Replacements in an antibody Fv against an I9 protease inhibitor

The target was a protease inhibitor I9 family protein from a Chloroflexota bacterium, possibly a single domain of it.

Target sequence: MEILDELRVRLEKNPSATVNLIVRTQDDPRNHAAHLESRGITIRHTYSLISGIAIQAAASDALALAREPWVISMEEDKVVHTL

Starting antibody: VH: EVQLVESGGGLVKPGGSLKLSCAASGFTFSNYEMSWVRQSPEKRLEWVAEVGGSGGYTYYPDTLTGRFTISRDNAKNTLYLEMTSLRSEDTAMYYCASDDDGTDYWGQGTLVTVSA VL: DIVMTQSPSSLAVSVGEKVTMSCRSSQSLYLPIFKIDFLAWFQQKPGQSPKMLIYWASTRYSGVPDRFTGSGSGTDFTLTISSVQAEDLAVYYCKQELGSYTFGGGTKLEIK

The site spanned the strand from Thr42 to Tyr47, the following loop with Leu49 and Ile50, and neighboring strands carrying Ile22 and Glu75. Helical Arg30 and Glu37 and the C-terminal tail flanked it.

Antibody residues carry H: or L: for the heavy or light chain, target residues have no prefix, and numbering is sequential along each chain. All structures and binding effects were predicted from models, not measured. Each mutant was compared with its parent, the best design up to that point.

With H:Tyr57 to His, predicted binding stayed put. Histidine kept the tyrosine's contact with Ile43 and added a hydrogen bond to Glu37, but H:Asp100 lost its salt bridge to Arg30. Gain and loss may have cancelled, and the parent was retained.

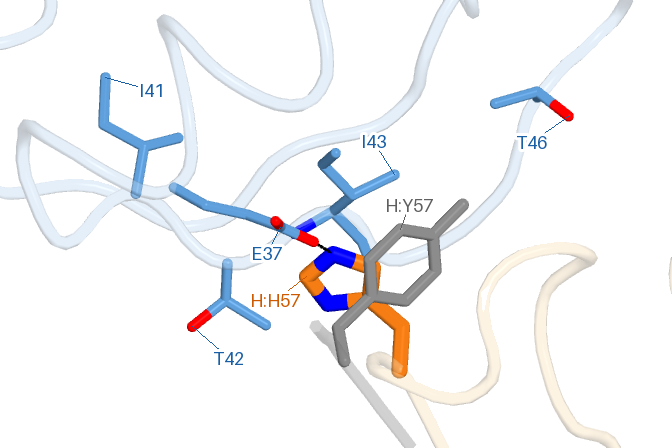
H:Tyr57 to His near Glu37 and Ile43, with the old side chain gray, the new one orange and target residues blue. Each close-up shows one of several predicted models, with close polar atoms joined by dashes; a bond that most other predictions lack is treated as absent in the text.

The replacement L:Ile33 to Thr was computed to be unfavorable for binding. This CDR-L1 isoleucine had rested against Ile22, Arg24 and Glu75. The mutant could not be placed reliably on the target, so a need for nonpolar bulk here was only an inference.

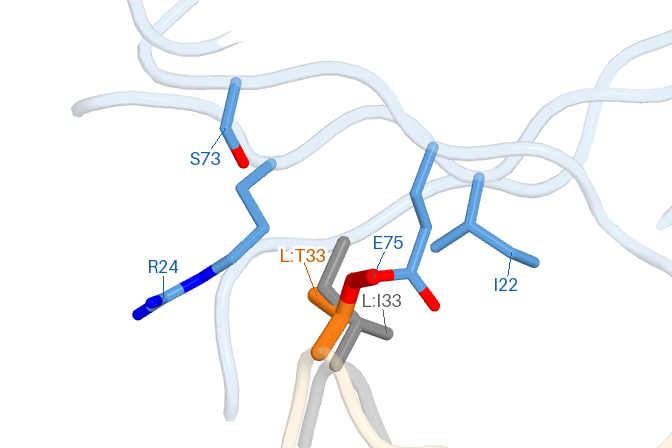
L:Ile33 to Thr, with Ile22, Arg24 and Glu75.

Swapped into the parent, L:Glu97 to Ala boosted predicted binding and was carried forward. Both side chains, in CDR-L3, only grazed His45 and Tyr47, so contacts did not explain the gain. Removing a charge from the edge of the interface may have helped.

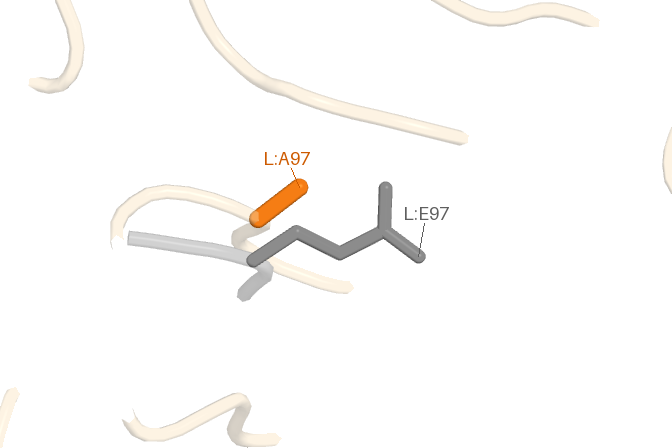
L:Glu97 to Ala, with no target residue near enough to draw.

As for L:Leu31 to His, modelled binding improved, making this mutant the parent. Leucine had lain against Ile22 and Tyr47. Histidine kept Ile22, reached Val79 and hydrogen-bonded to Asp77, suggesting that a flat ring fitted this partly polar patch better.

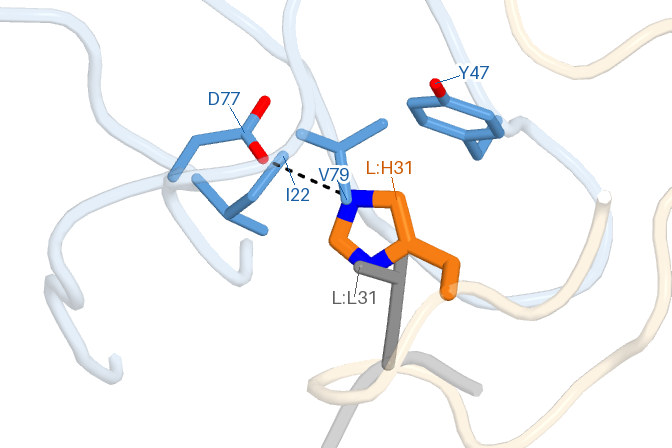
L:Leu31 to His, with Ile22, Tyr47, Asp77 and Val79.

With H:Tyr59 to Ile, predicted binding held about level, and the parent stayed. The CDR-H2 tyrosine had leaned on Arg44 and Leu83, whereas isoleucine merely brushed Ile43 and Arg44. The ring's contacts apparently contributed little.

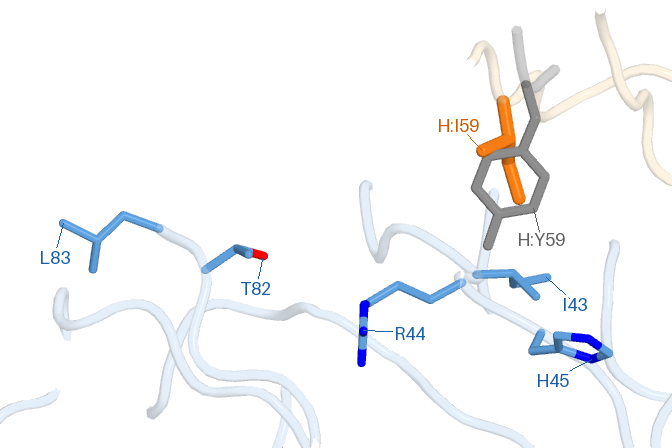
H:Tyr59 to Ile, with Ile43, Arg44 and Leu83.

L:Phe34 to Ile had an unfavorable effect on computed binding. The CDR-L1 phenylalanine had nestled among Ile22, Arg24, Tyr47, Ile50 and Gly52. Isoleucine lost Arg24 and Gly52, so hydrophobicity alone seemed insufficient without the right shape.

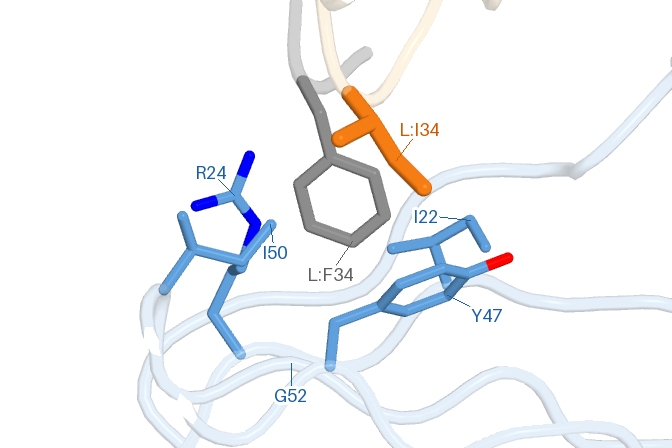
L:Phe34 to Ile, with Ile22, Arg24, Tyr47, Ile50 and Gly52.

Introducing H:Asp100 to Ser did not appreciably alter predicted binding, and it was not kept. In this parent the CDR-H3 aspartate only skimmed His45 and Thr46, leaving little to lose. Serine made no lasting contact, while H:Asp101 gained contacts with Tyr47 and the Ser48 backbone.

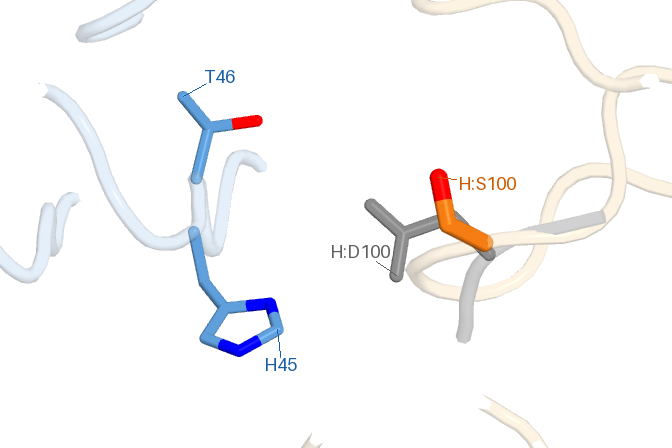
H:Asp100 to Ser, with His45 and Thr46.

In the case of L:His31 to Phe, modelled binding was essentially unaffected, so histidine remained. Phenylalanine lay against Ile22, Glu75 and Asp77 without the hydrogen bond, which suggested that bond was dispensable. However, the antibody also shifted, gaining heavy-chain contacts with His45 and Ser48 while L:Phe34 lost Tyr47 and Gly52.

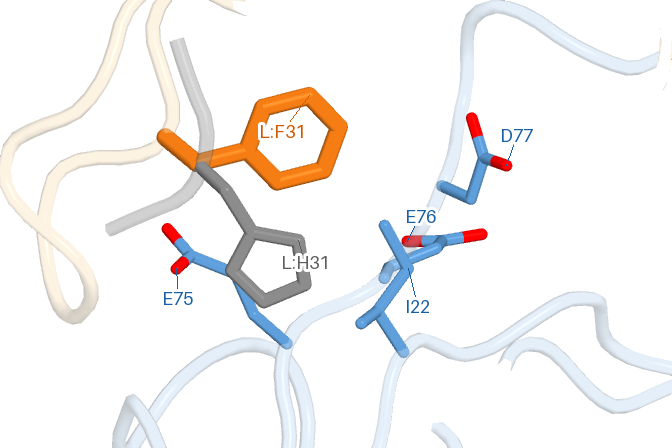
L:His31 to Phe, with the old antibody overlaid on the new pose near Ile22, Glu75 and Asp77.

With H:Tyr59 to Pro, predicted binding went up, and the mutant became the parent. Proline gave up Arg44 and Leu83 and made no stable contact itself. Elsewhere H:Glu33 gained a hydrogen bond to His45, and L:His31 left Ile22. The benefit was probably indirect, perhaps through proline's restriction of the backbone.

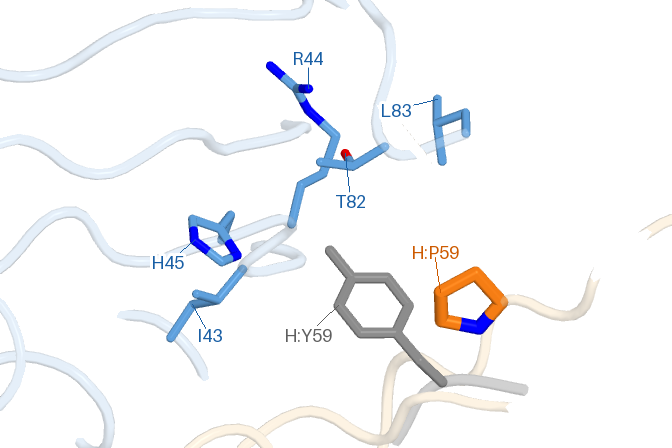
H:Tyr59 to Pro, with Arg44, His45 and Leu83.

H:Tyr32 to Glu was strongly unfavorable for predicted binding. The CDR-H1 tyrosine had lain against Arg30, and glutamate formed a salt bridge with it instead. Meanwhile H:Asn31 lost Arg30 and H:Asp100 lost its hydrogen bond to His45. An exposed ion pair competes with water and may have been a poor substitute for the ring's packing.

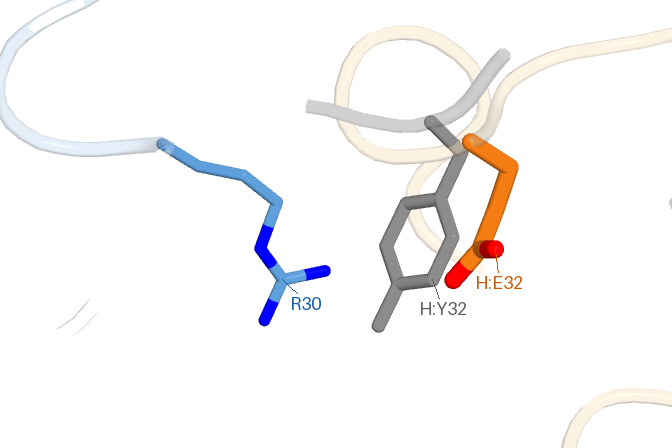
H:Tyr32 to Glu, with Arg30.

Placed in the parent, L:Phe34 to Tyr severely impaired computed binding. No trustworthy pose emerged, so the new contacts were unknown. Tyrosine adds only a hydroxyl, and the largely nonpolar pocket around Ile22, Tyr47 and Ile50 may have lacked room or a partner for it.

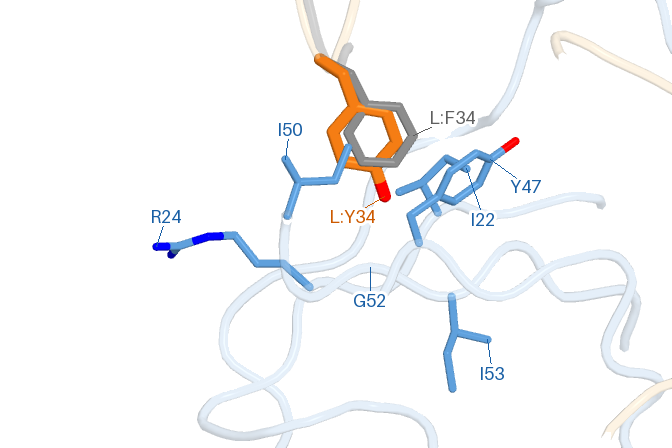
L:Phe34 to Tyr, with Ile22, Arg24, Tyr47, Ile50 and Gly52.

For H:Pro59 to Phe together with L:Tyr101 to Gly, predicted binding suffered. Phenylalanine restored contact with Arg44, while glycine removed a light touch on His45. H:Glu33 gained a hydrogen bond to Thr46 but no longer packed against His45. Neither replacement could be blamed alone, although the result fitted a preference for proline.

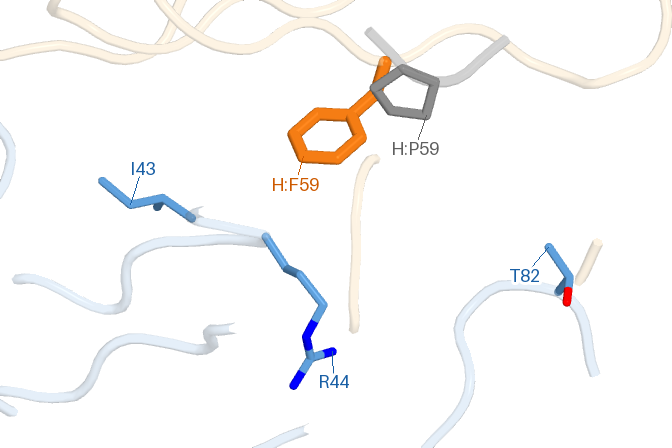
H:Pro59 to Phe, with Ile43, Arg44 and Thr82.

With H:Glu33 to Arg and L:His31 to Lys, modelled binding fell steeply. Arginine kept the His45 contacts but lost the hydrogen bond to the Thr46 backbone. Lysine formed a salt bridge with Asp77 and touched Ile22, but it, L:Pro32 and L:Leu98 were all out of contact with Val79. Either long, positive side chain could have been responsible.

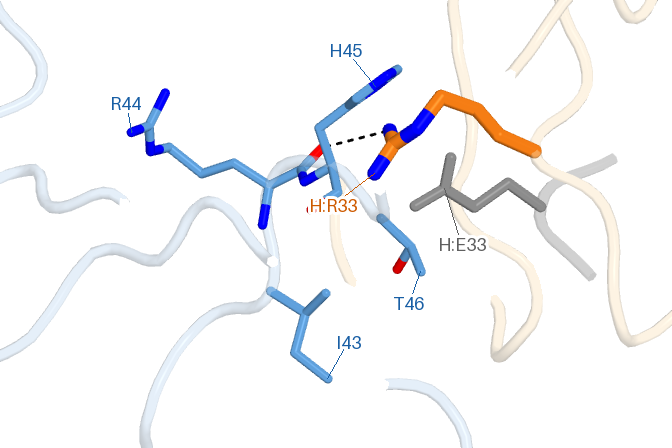
H:Glu33 to Arg, with Arg44, His45 and Thr46.

The pair L:Tyr55 to Phe and L:Tyr101 to Phe was neutral for predicted binding and was not adopted. The framework ring at L:55 still met Leu49, whereas L:101 lost its slight contact with His45. Neither hydroxyl appeared important in this parent.

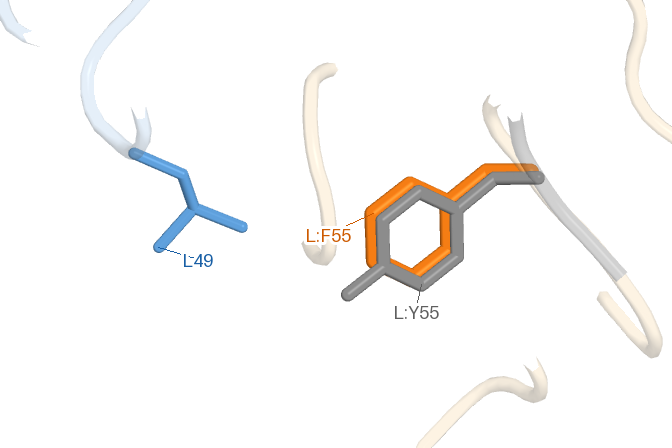
L:Tyr55 to Phe, with Leu49.

Introducing H:Gly102 to Lys greatly impaired predicted binding. Lysine pressed against Leu49, which glycine had scarcely reached, but H:Asn31 and H:Tyr32 lost Arg30, and H:Asp100 lost His45. CDR-H3 may have needed glycine's small size or backbone freedom to seat the heavy chain.

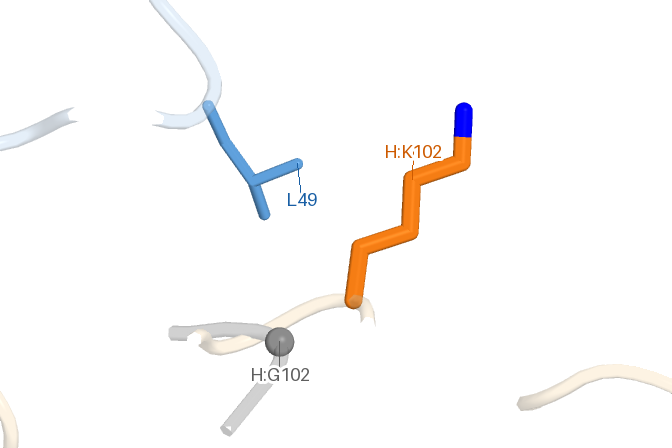
H:Gly102 to Lys, with Leu49.

As for H:Glu33 to Gln combined with L:Tyr55 to Val, computed binding improved, and both were carried forward. Glutamine, whose amide both donates and accepts hydrogen bonds, kept glutamate's contacts with His45 and the Thr46 backbone and added a bond to the Thr46 side chain. Valine largely withdrew from Leu49. H:Glu50 now bonded to His45, and H:Asp100 moved from His45 to Ser48. This polar network offered a plausible explanation, but neither replacement was tested alone.

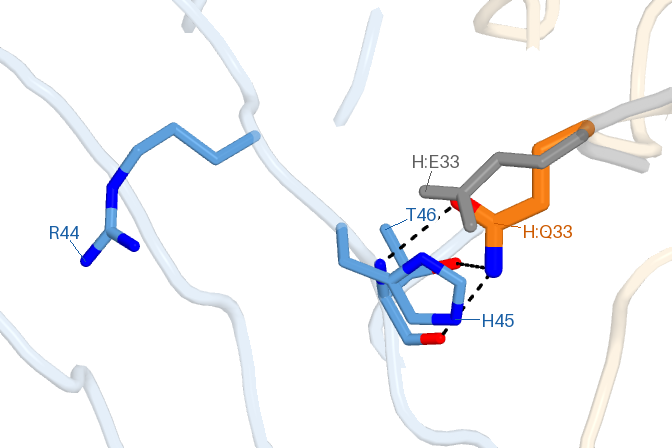
H:Glu33 to Gln, with Arg44, His45 and Thr46.

With H:Asp100 to Asn, predicted binding went down sharply. In this parent the aspartate made a salt bridge to Arg30 and a hydrogen bond to Ser48. Neutral asparagine held neither, and H:Asp101 lost its packing against Leu49. Since serine had been tolerated when the aspartate was barely engaged, the charge seemed to matter once the pose let it reach these partners.

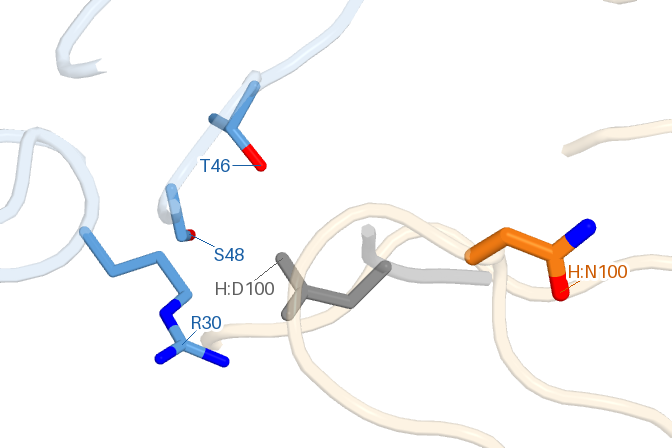
H:Asp100 to Asn, with Arg30, Thr46 and Ser48.

The best design carried H:Glu33 to Gln, H:Tyr59 to Pro, L:Leu31 to His, L:Tyr55 to Val and L:Glu97 to Ala. Its predicted binding was far better than that of the start, and its interface was modelled with confidence.

Final antibody: VH: EVQLVESGGGLVKPGGSLKLSCAASGFTFSNYQMSWVRQSPEKRLEWVAEVGGSGGYTPYPDTLTGRFTISRDNAKNTLYLEMTSLRSEDTAMYYCASDDDGTDYWGQGTLVTVSA VL: DIVMTQSPSSLAVSVGEKVTMSCRSSQSLYHPIFKIDFLAWFQQKPGQSPKMLIVWASTRYSGVPDRFTGSGSGTDFTLTISSVQAEDLAVYYCKQALGSYTFGGGTKLEIK

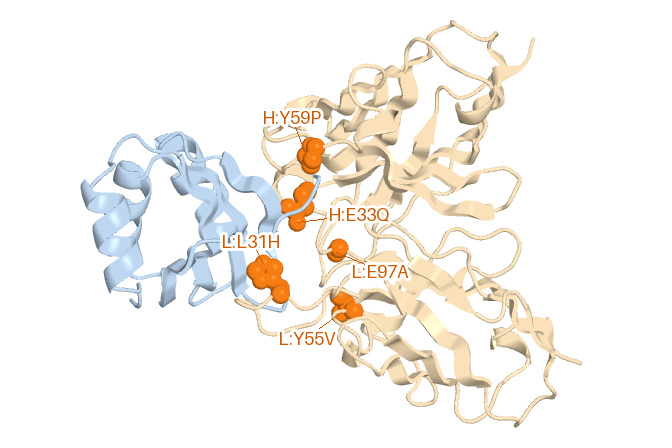
The final complex, with the target pale blue, the antibody pale orange and the changed side chains as orange spheres.

On the light chain, the predictions favored nonpolar cover for Ile22, Tyr47 and Ile50. This came from L:Phe34 and L:Ile33, supported by L:Ile36, L:Phe38 and L:Trp56. They also favored a ring at L:31, where histidine ended up against Val79, and alanine over glutamate at L:97.

On the heavy chain, they favored H:Tyr32 against Arg30, an acidic H:Asp100 reaching Arg30 and Ser48, proline at H:59 and glycine at H:102. H:Asp101 held the backbone of Ser48 and Leu49, although it was never varied. Glutamine at H:33 supplied hydrogen bonds to His45 and Thr46 and was favored jointly with L:Val55.

The predictions argued against changing L:Phe34 to Ile or Tyr, making L:33 polar, putting lysine at H:102, or neutralizing an engaged H:Asp100. They also disfavored new salt bridges that came at the expense of neighboring contacts.